User: How does this nanobody sit on its target, an HTH gntR-type domain-containing protein from a Bacteroidales bacterium?

Target: MITQDLTPIYLKLADRICDGILSGKYETQGRIPSVRELATLNEVNPNTAMRAFDWLQQKEIIFNKRGMGYFVSPKAIEIITEVRKEDFCNNTLPFVFKTMLSLDIDIEEISLKFEEYKTKKSKIK

Starting design: QVQLVESGGGLVQAGGSLRLSCAASGRTFWIKTIGWFRQAPGKEREIVGAIILSEGITYYADSVRGRVTISRDYAQNTVYLQMNSLKPEDTAVYYCAAIVMDLDYDPSDESAYNYWGQGTQVTVSS

Modelled complex:
């Protein structure tokens, strides 16, 4: 499938915050930028940034401390990883499989390419 | 690949409340939907409700609408069935079940569910 970026802006913003958590930019139980700071940095209106925070809070990735702002949840890394795996397996892979079937691309060919990709990545690191 | 274990069943008086848990293990990221079903003695198994995990969208059977809530605990990777205002007719074995990788399905259709728990008994006394 050719990628088209139809992802809502607020989900892209949420994804960037998740990347920051996974990379250690935002420490577990540490404070994250305010809604207003994030909106300014990413050049989005504050309502879009608030929707991103609402999404992250609903998934228990962040939590609010009244009067002090938003913080990274203790289990944020685990939750982010599970949510991303779920999204990939339920919303990406089925369309990949459909495309492979229509183009007669075999799973063994993909498996071999993935092993090549892994090998190249481990040597660079 | 996926294992489901229900817990929280037991004996409760009519009008009471009970929370059932569905703990999933294994390769749980393949799960699209968790459904709750029940089977009373001598009756066919029926849907109680379901949750689409990625979206949090819930469905409830008419027979329990307004009395049950399905929720997900992301930190514990567990799905709950909260049942309130319980009646003797709610007495049944309750099962959680999972749909894995299906693009077009009806969450109330039992045949869409690939994995099933062993069940937990709920008994509502008058």

Reply: The structures here are predicted, and every outcome is computed from them rather than measured. Numbering is sequential along each chain, not by an antibody scheme.

CDR1 lies along a target helix. The binder's F29 rests on target K85, E86 and C89, W30 on C89 and L93, and K32 on N90. Its T28 hydrogen-bonds to target E82, and its I31 backbone to N90. In CDR2, the S54 backbone bonds to target K59. In CDR3, M101 meets target F97, while L103 covers P94 and F95. The framework contributes too: R72 forms a salt bridge with target E86, and Y74 nestles among target K59, E60, I79 and V83.

User: What does F29I do to the binder?

Reply: It ranks far worse than the start, which remains the running best. F29 lies against target K85, E86 and C89, but the mutant has no reliable placement. Isoleucine is also hydrophobic, so the ring's flat shape probably matters.

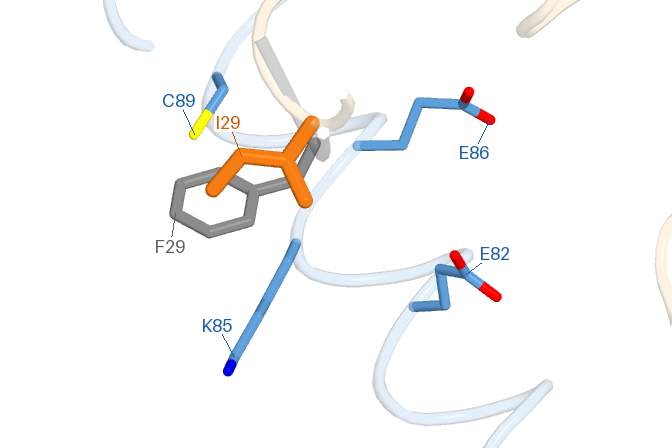
F29I beside target E82, K85, E86 and C89, with the old side chain gray, the new one orange and target residues blue. Only one of the repeated predictions is pictured each time, with dashes for its possible hydrogen bonds; the text counts only contacts that most of the models share.

User: What about T28D, S54D and L103V together?

Reply: This mutant ranks much worse, with no dependable pose. Two new negative charges near acidic target residues such as E82 and E86 may be repelled, and valine has less reach toward target P94 and F95. The effects cannot be separated.

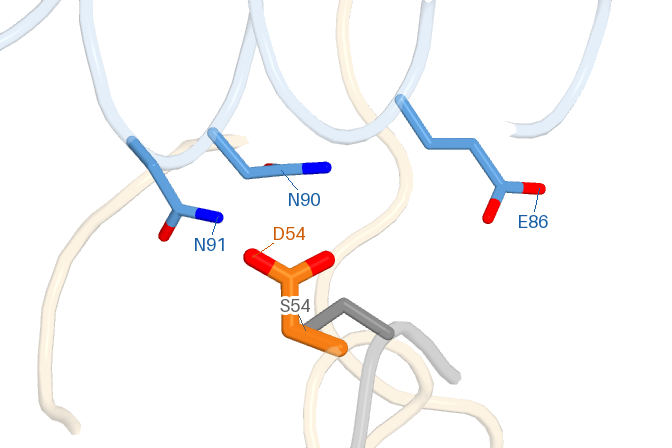
S54D, overlaid on the earlier pose, near target E86, N90 and N91.

User: And I31R, K32M and L103A?

Reply: They rank far worse. The original residues touch target N90, P94 and F95, whereas the mutant's position is too uncertain to read. Disturbing CDR1 while trimming a hydrophobic CDR3 contact may be more than the interface tolerates.

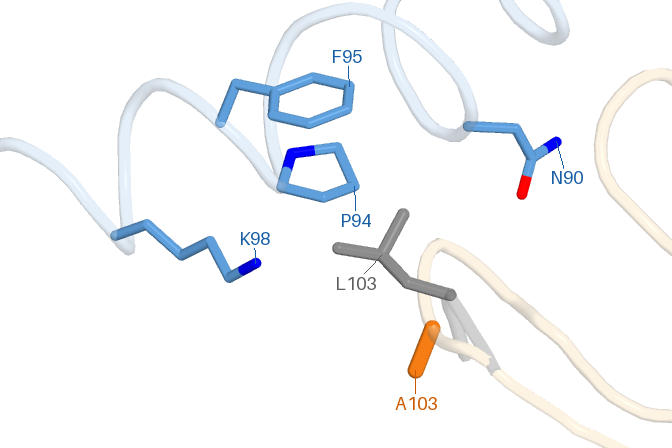
L103A, overlaid on the earlier pose, near target N90, P94, F95 and K98.

User: How do I31T, L53E and S54R fare?

Reply: The ranking is much worse, and no convincing complex emerges. Binder I31 and S54 bond through their backbones, which the replacements could also do. L53 grazes target K59 and E86, so glutamate there might repel E86, though that is only one possible cause.

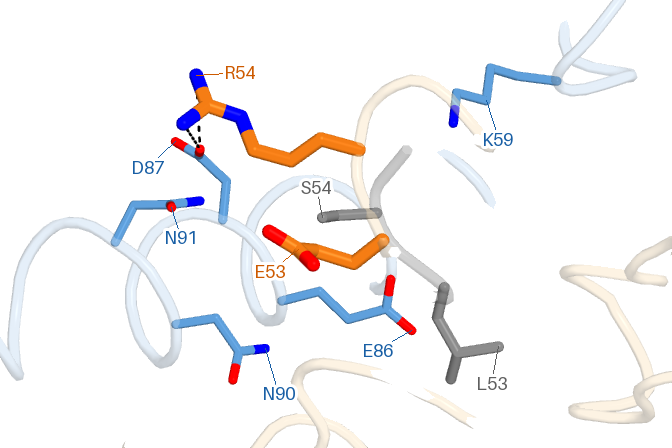
S54R and L53E with target K59, E86, D87, N90 and N91.

User: What happens with T28N, I31F and L103T?

Reply: The mutant ranks worse. F31 keeps the backbone bond to target N90, but N28 loses the bond to target E82. T103 gives up leucine's packing on target P94 and F95 and only brushes K98. Either loss could contribute.

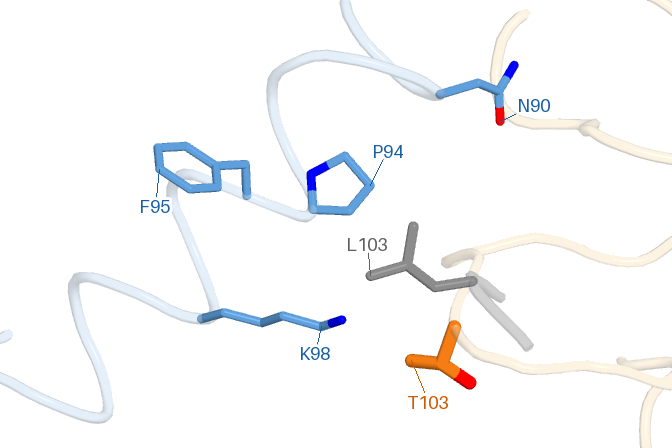
L103T with target N90, P94, F95 and K98.

User: And F29N, I31L and K32S?

Reply: These rank far worse, leaving no trustworthy pose. Small polar residues replace both the ring against target K85, E86 and C89 and the long chain against target N90, plausibly removing too much packing surface.

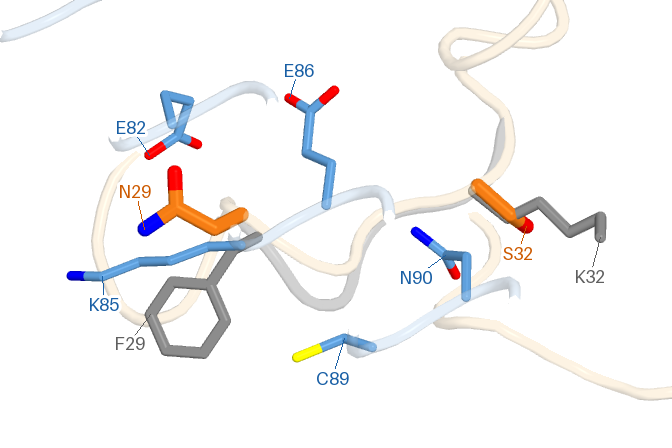
F29N and K32S, overlaid on the earlier pose, near target K85, E86, C89 and N90.

User: What about F29Y, K32F and L103N?

Reply: This one ranks about level, so the start is still the running best. Y29 keeps a ring against target K85 and C89, F32 rests on target N90, and N103 merely skims target N90 and P94. Leucine at 103 is therefore replaceable in this combination, though gains and losses may cancel.

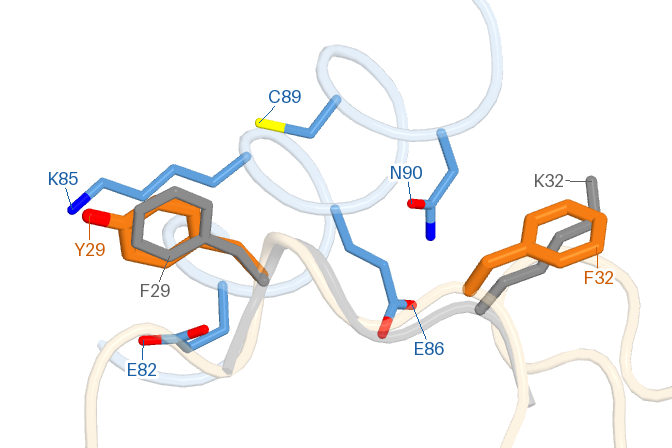
F29Y and K32F with target E82, K85, E86, C89 and N90.

User: What does T28F do alone?

Reply: The ranking hardly moves, and the substitution is not kept. F28 loses threonine's hydrogen bond to target E82, but the binder's F29 backbone and N77 pick up contacts with that residue. Binder A75 also loses a backbone bond to target K75. The exchange appears roughly even.

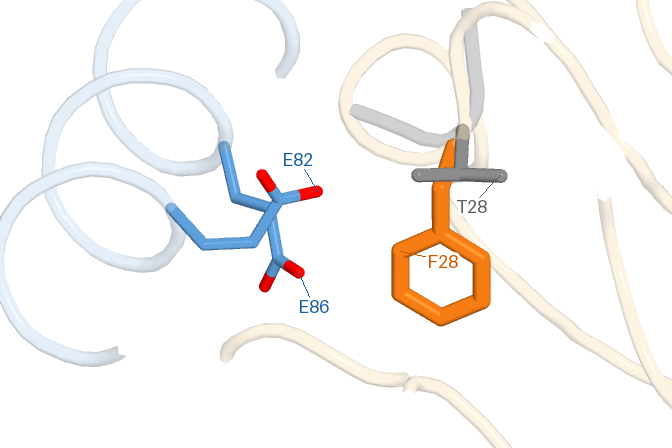
T28F with target E82 and E86.

User: And S54L?

Reply: It ranks better and becomes the running best. L54 retains the backbone bond to target K59 and adds packing against target D87. Even a charged residue has carbon atoms to pack on, and leucine probably reaches surface that serine cannot.

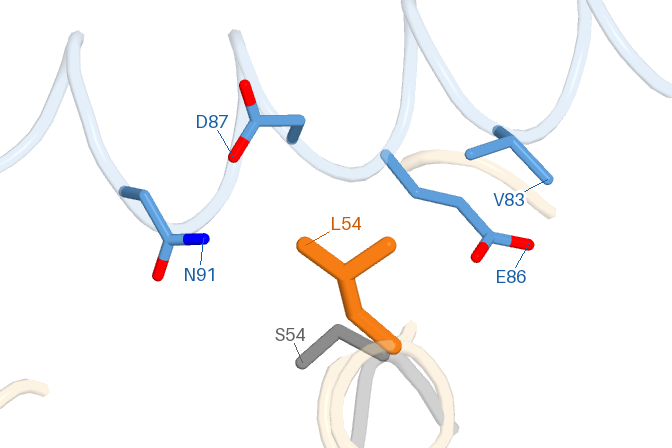
S54L with target V83, E86, D87 and N91.

User: With S54L carried forward, what do T28K, F29Y and W30M do?

Reply: They rank about the same as the running best and are not adopted. K28 leans on target E82 without threonine's hydrogen bond, and Y29 stays on target K85 and C89. M30 only grazes the target where tryptophan covers C89 and L93. A positive charge near E82 might offset that loss.

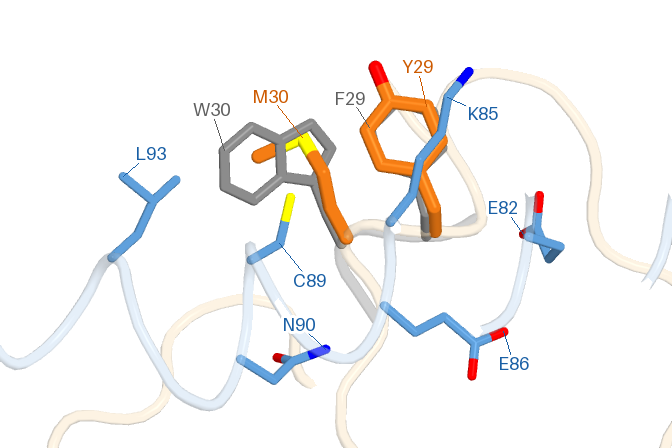
F29Y and W30M with target K85, E86, C89, N90 and L93.

User: How about F29K, I31D and L53G?

Reply: The mutant ranks far worse and cannot be placed with confidence. It removes the ring from target K85, E86 and C89, brings an acid toward an acid-rich helix, and may loosen CDR2 with glycine. Any of these could hurt.

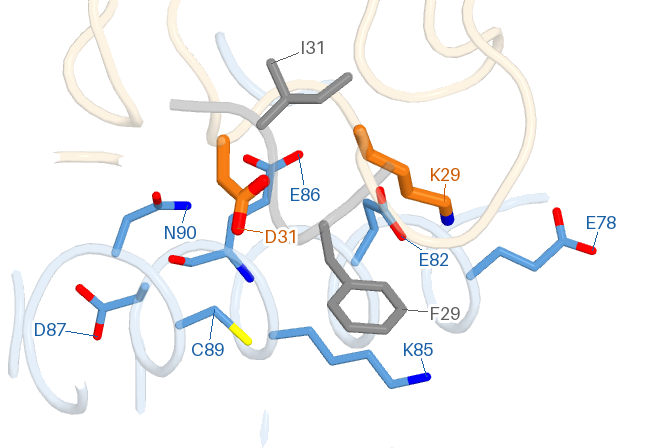
F29K and I31D, overlaid on the earlier pose, near target K85, E86, D87, C89 and N90.

User: What does L103K do?

Reply: By itself, it ranks much worse. Leucine sits on target P94, while the lysine mutant finds no reliable pose. The likely difficulty is putting a charge against a nonpolar patch, close to the target's own positive K98.

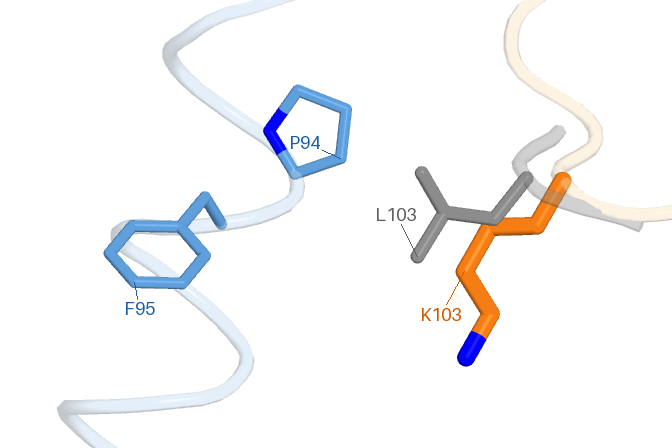
L103K with target P94 and F95.

User: And K32A?

Reply: It ranks far worse. Alanine still touches target N90, as lysine does, so the contacts do not explain the drop. A longer side chain may cover more surface or support the binder's loops.

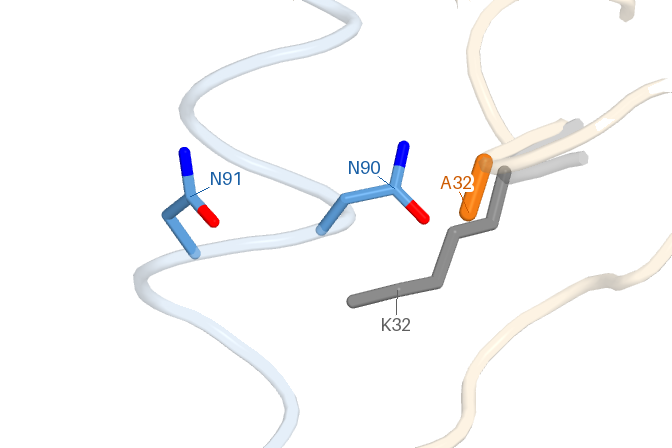
K32A with target N90 and N91.

User: What comes of F29Y, L53T and A112S?

Reply: Together they rank better, and all three join the running best. Y29 packs against target K85, E86 and C89 like phenylalanine, although without the backbone bond to target N90 that F29 makes in the S54L design. T53 still only brushes target E86, and position 112 has no lasting target contact before or after. Binder L54 now reaches target E86 too. A subtle reseating may explain the gain, but no single substitution can take the credit.

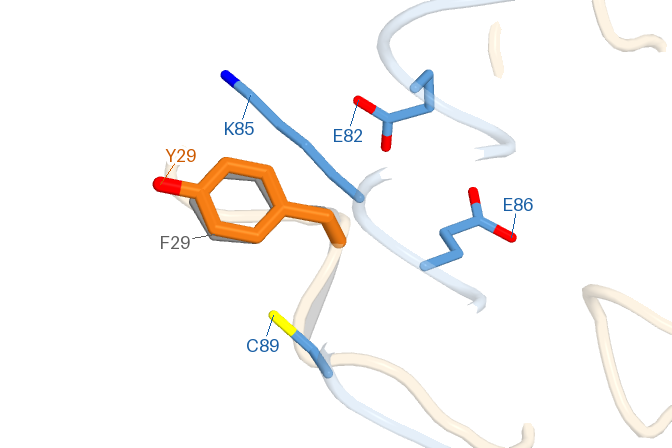
F29Y with target E82, K85, E86 and C89.

User: From there, what does Y29K do?

Reply: It ranks much worse. Tyrosine's contacts with target K85, E86 and C89 give way to an uncertain pose. Nearby target acids apparently do not make lysine a substitute for a ring, which fits the aromatic preference suggested by F29I.

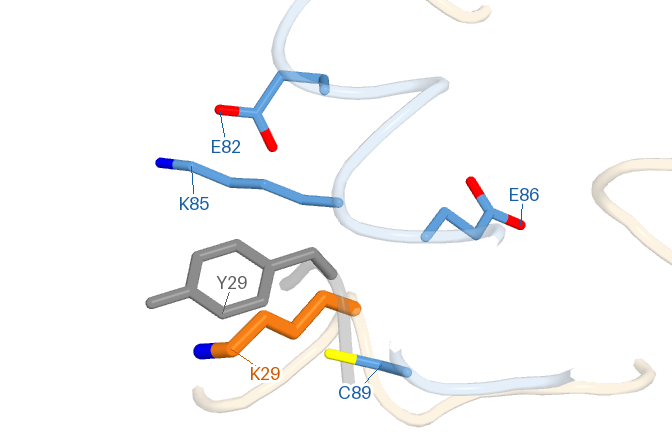
Y29K with target E82, K85, E86 and C89.

User: And Y29D, L54H and L103S?

Reply: This combination ranks far worse, with no credible placement. It replaces the ring with an acid near target E82 and E86, and removes the leucines lying on target E86 and D87 and on P94 and K98. Losing the ring is a plausible cause, but it is not isolated here.

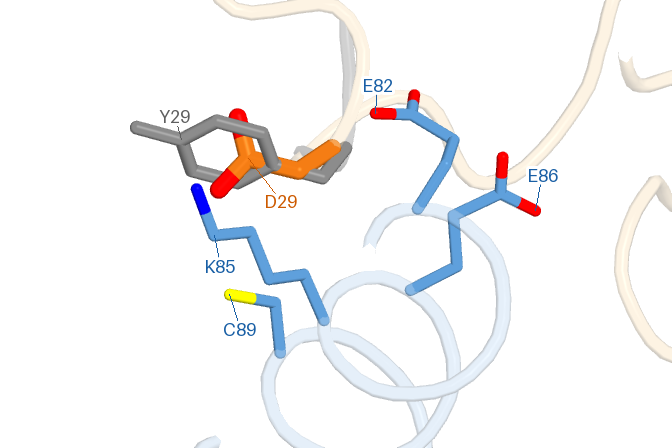
Y29D, overlaid on the earlier pose, near target E82, K85, E86 and C89.

User: What about W30L, K32Q and L54F?

Reply: They rank much worse. L30 keeps target C89 but loses L93, Q32 stays against target N90, and F54 adds target V83 to leucine's contacts. Elsewhere, binder M101 gains target L93, and binder A75 loses its bond to target K75. Most contacts survive, so they do not readily explain so large a fall.

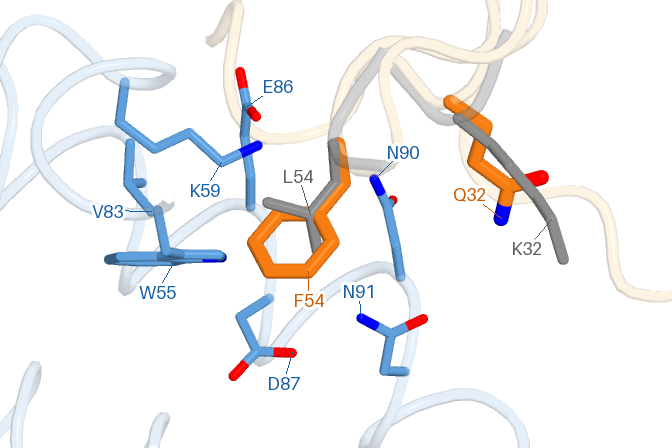
L54F and K32Q with target K59, V83, E86, D87 and N90.

User: How does K32N fare?

Reply: It ranks worse and is not kept. Asparagine hydrogen-bonds to target N90 where lysine packs against it, and binder A75 loses its backbone bond to target K75. The new bond seemingly fails to repay what is lost.

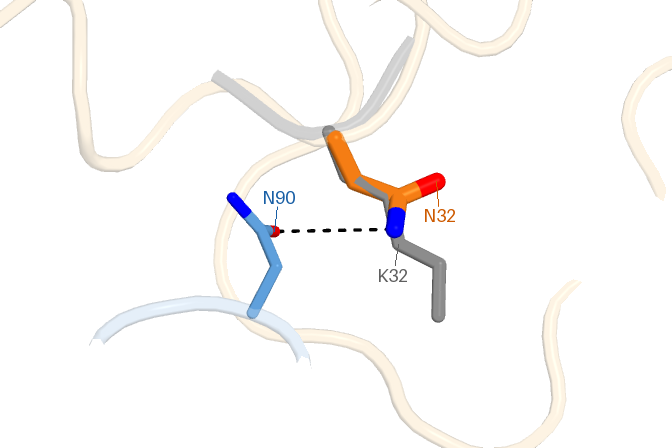
K32N with target N90.

User: Which design is best overall?

Reply: The one carrying F29Y, L53T, S54L and A112S. It ranks far better than the start, and its predicted interface is moderately confident.

Final design: QVQLVESGGGLVQAGGSLRLSCAASGRTYWIKTIGWFRQAPGKEREIVGAIITLEGITYYADSVRGRVTISRDYAQNTVYLQMNSLKPEDTAVYYCAAIVMDLDYDPSDESSYNYWGQGTQVTVSS

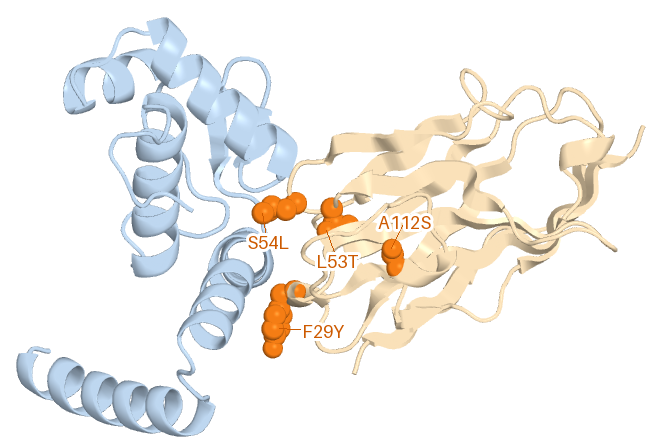
The whole final complex, with the target pale blue, the binder pale orange and side chains that differ from the start as orange spheres.

User: What does this target want from a binder?

Reply: The predictions favor an aromatic ring at binder position 29, against target K85, E86 and C89, and leucine at 54, against target E86 and D87. They favor a substantial side chain at 32 beside target N90: lysine outranks alanine and asparagine, and phenylalanine is tolerated in one combination. Leucine suits 103, over target P94, though asparagine passes in that same combination. Position 28 is more permissive.

The best design also keeps W30 on target C89 and L93, the I31 backbone bond to target N90, M101 on target P94 and F97, and the framework contacts of R72, Y74 and A75. No mutant isolates their contributions.

The predictions argue against losing the ring at 29, shrinking 32, or putting lysine at 103. Adding acids near the target's acid-rich helix also looks unfavorable, though that evidence comes only from combined substitutions.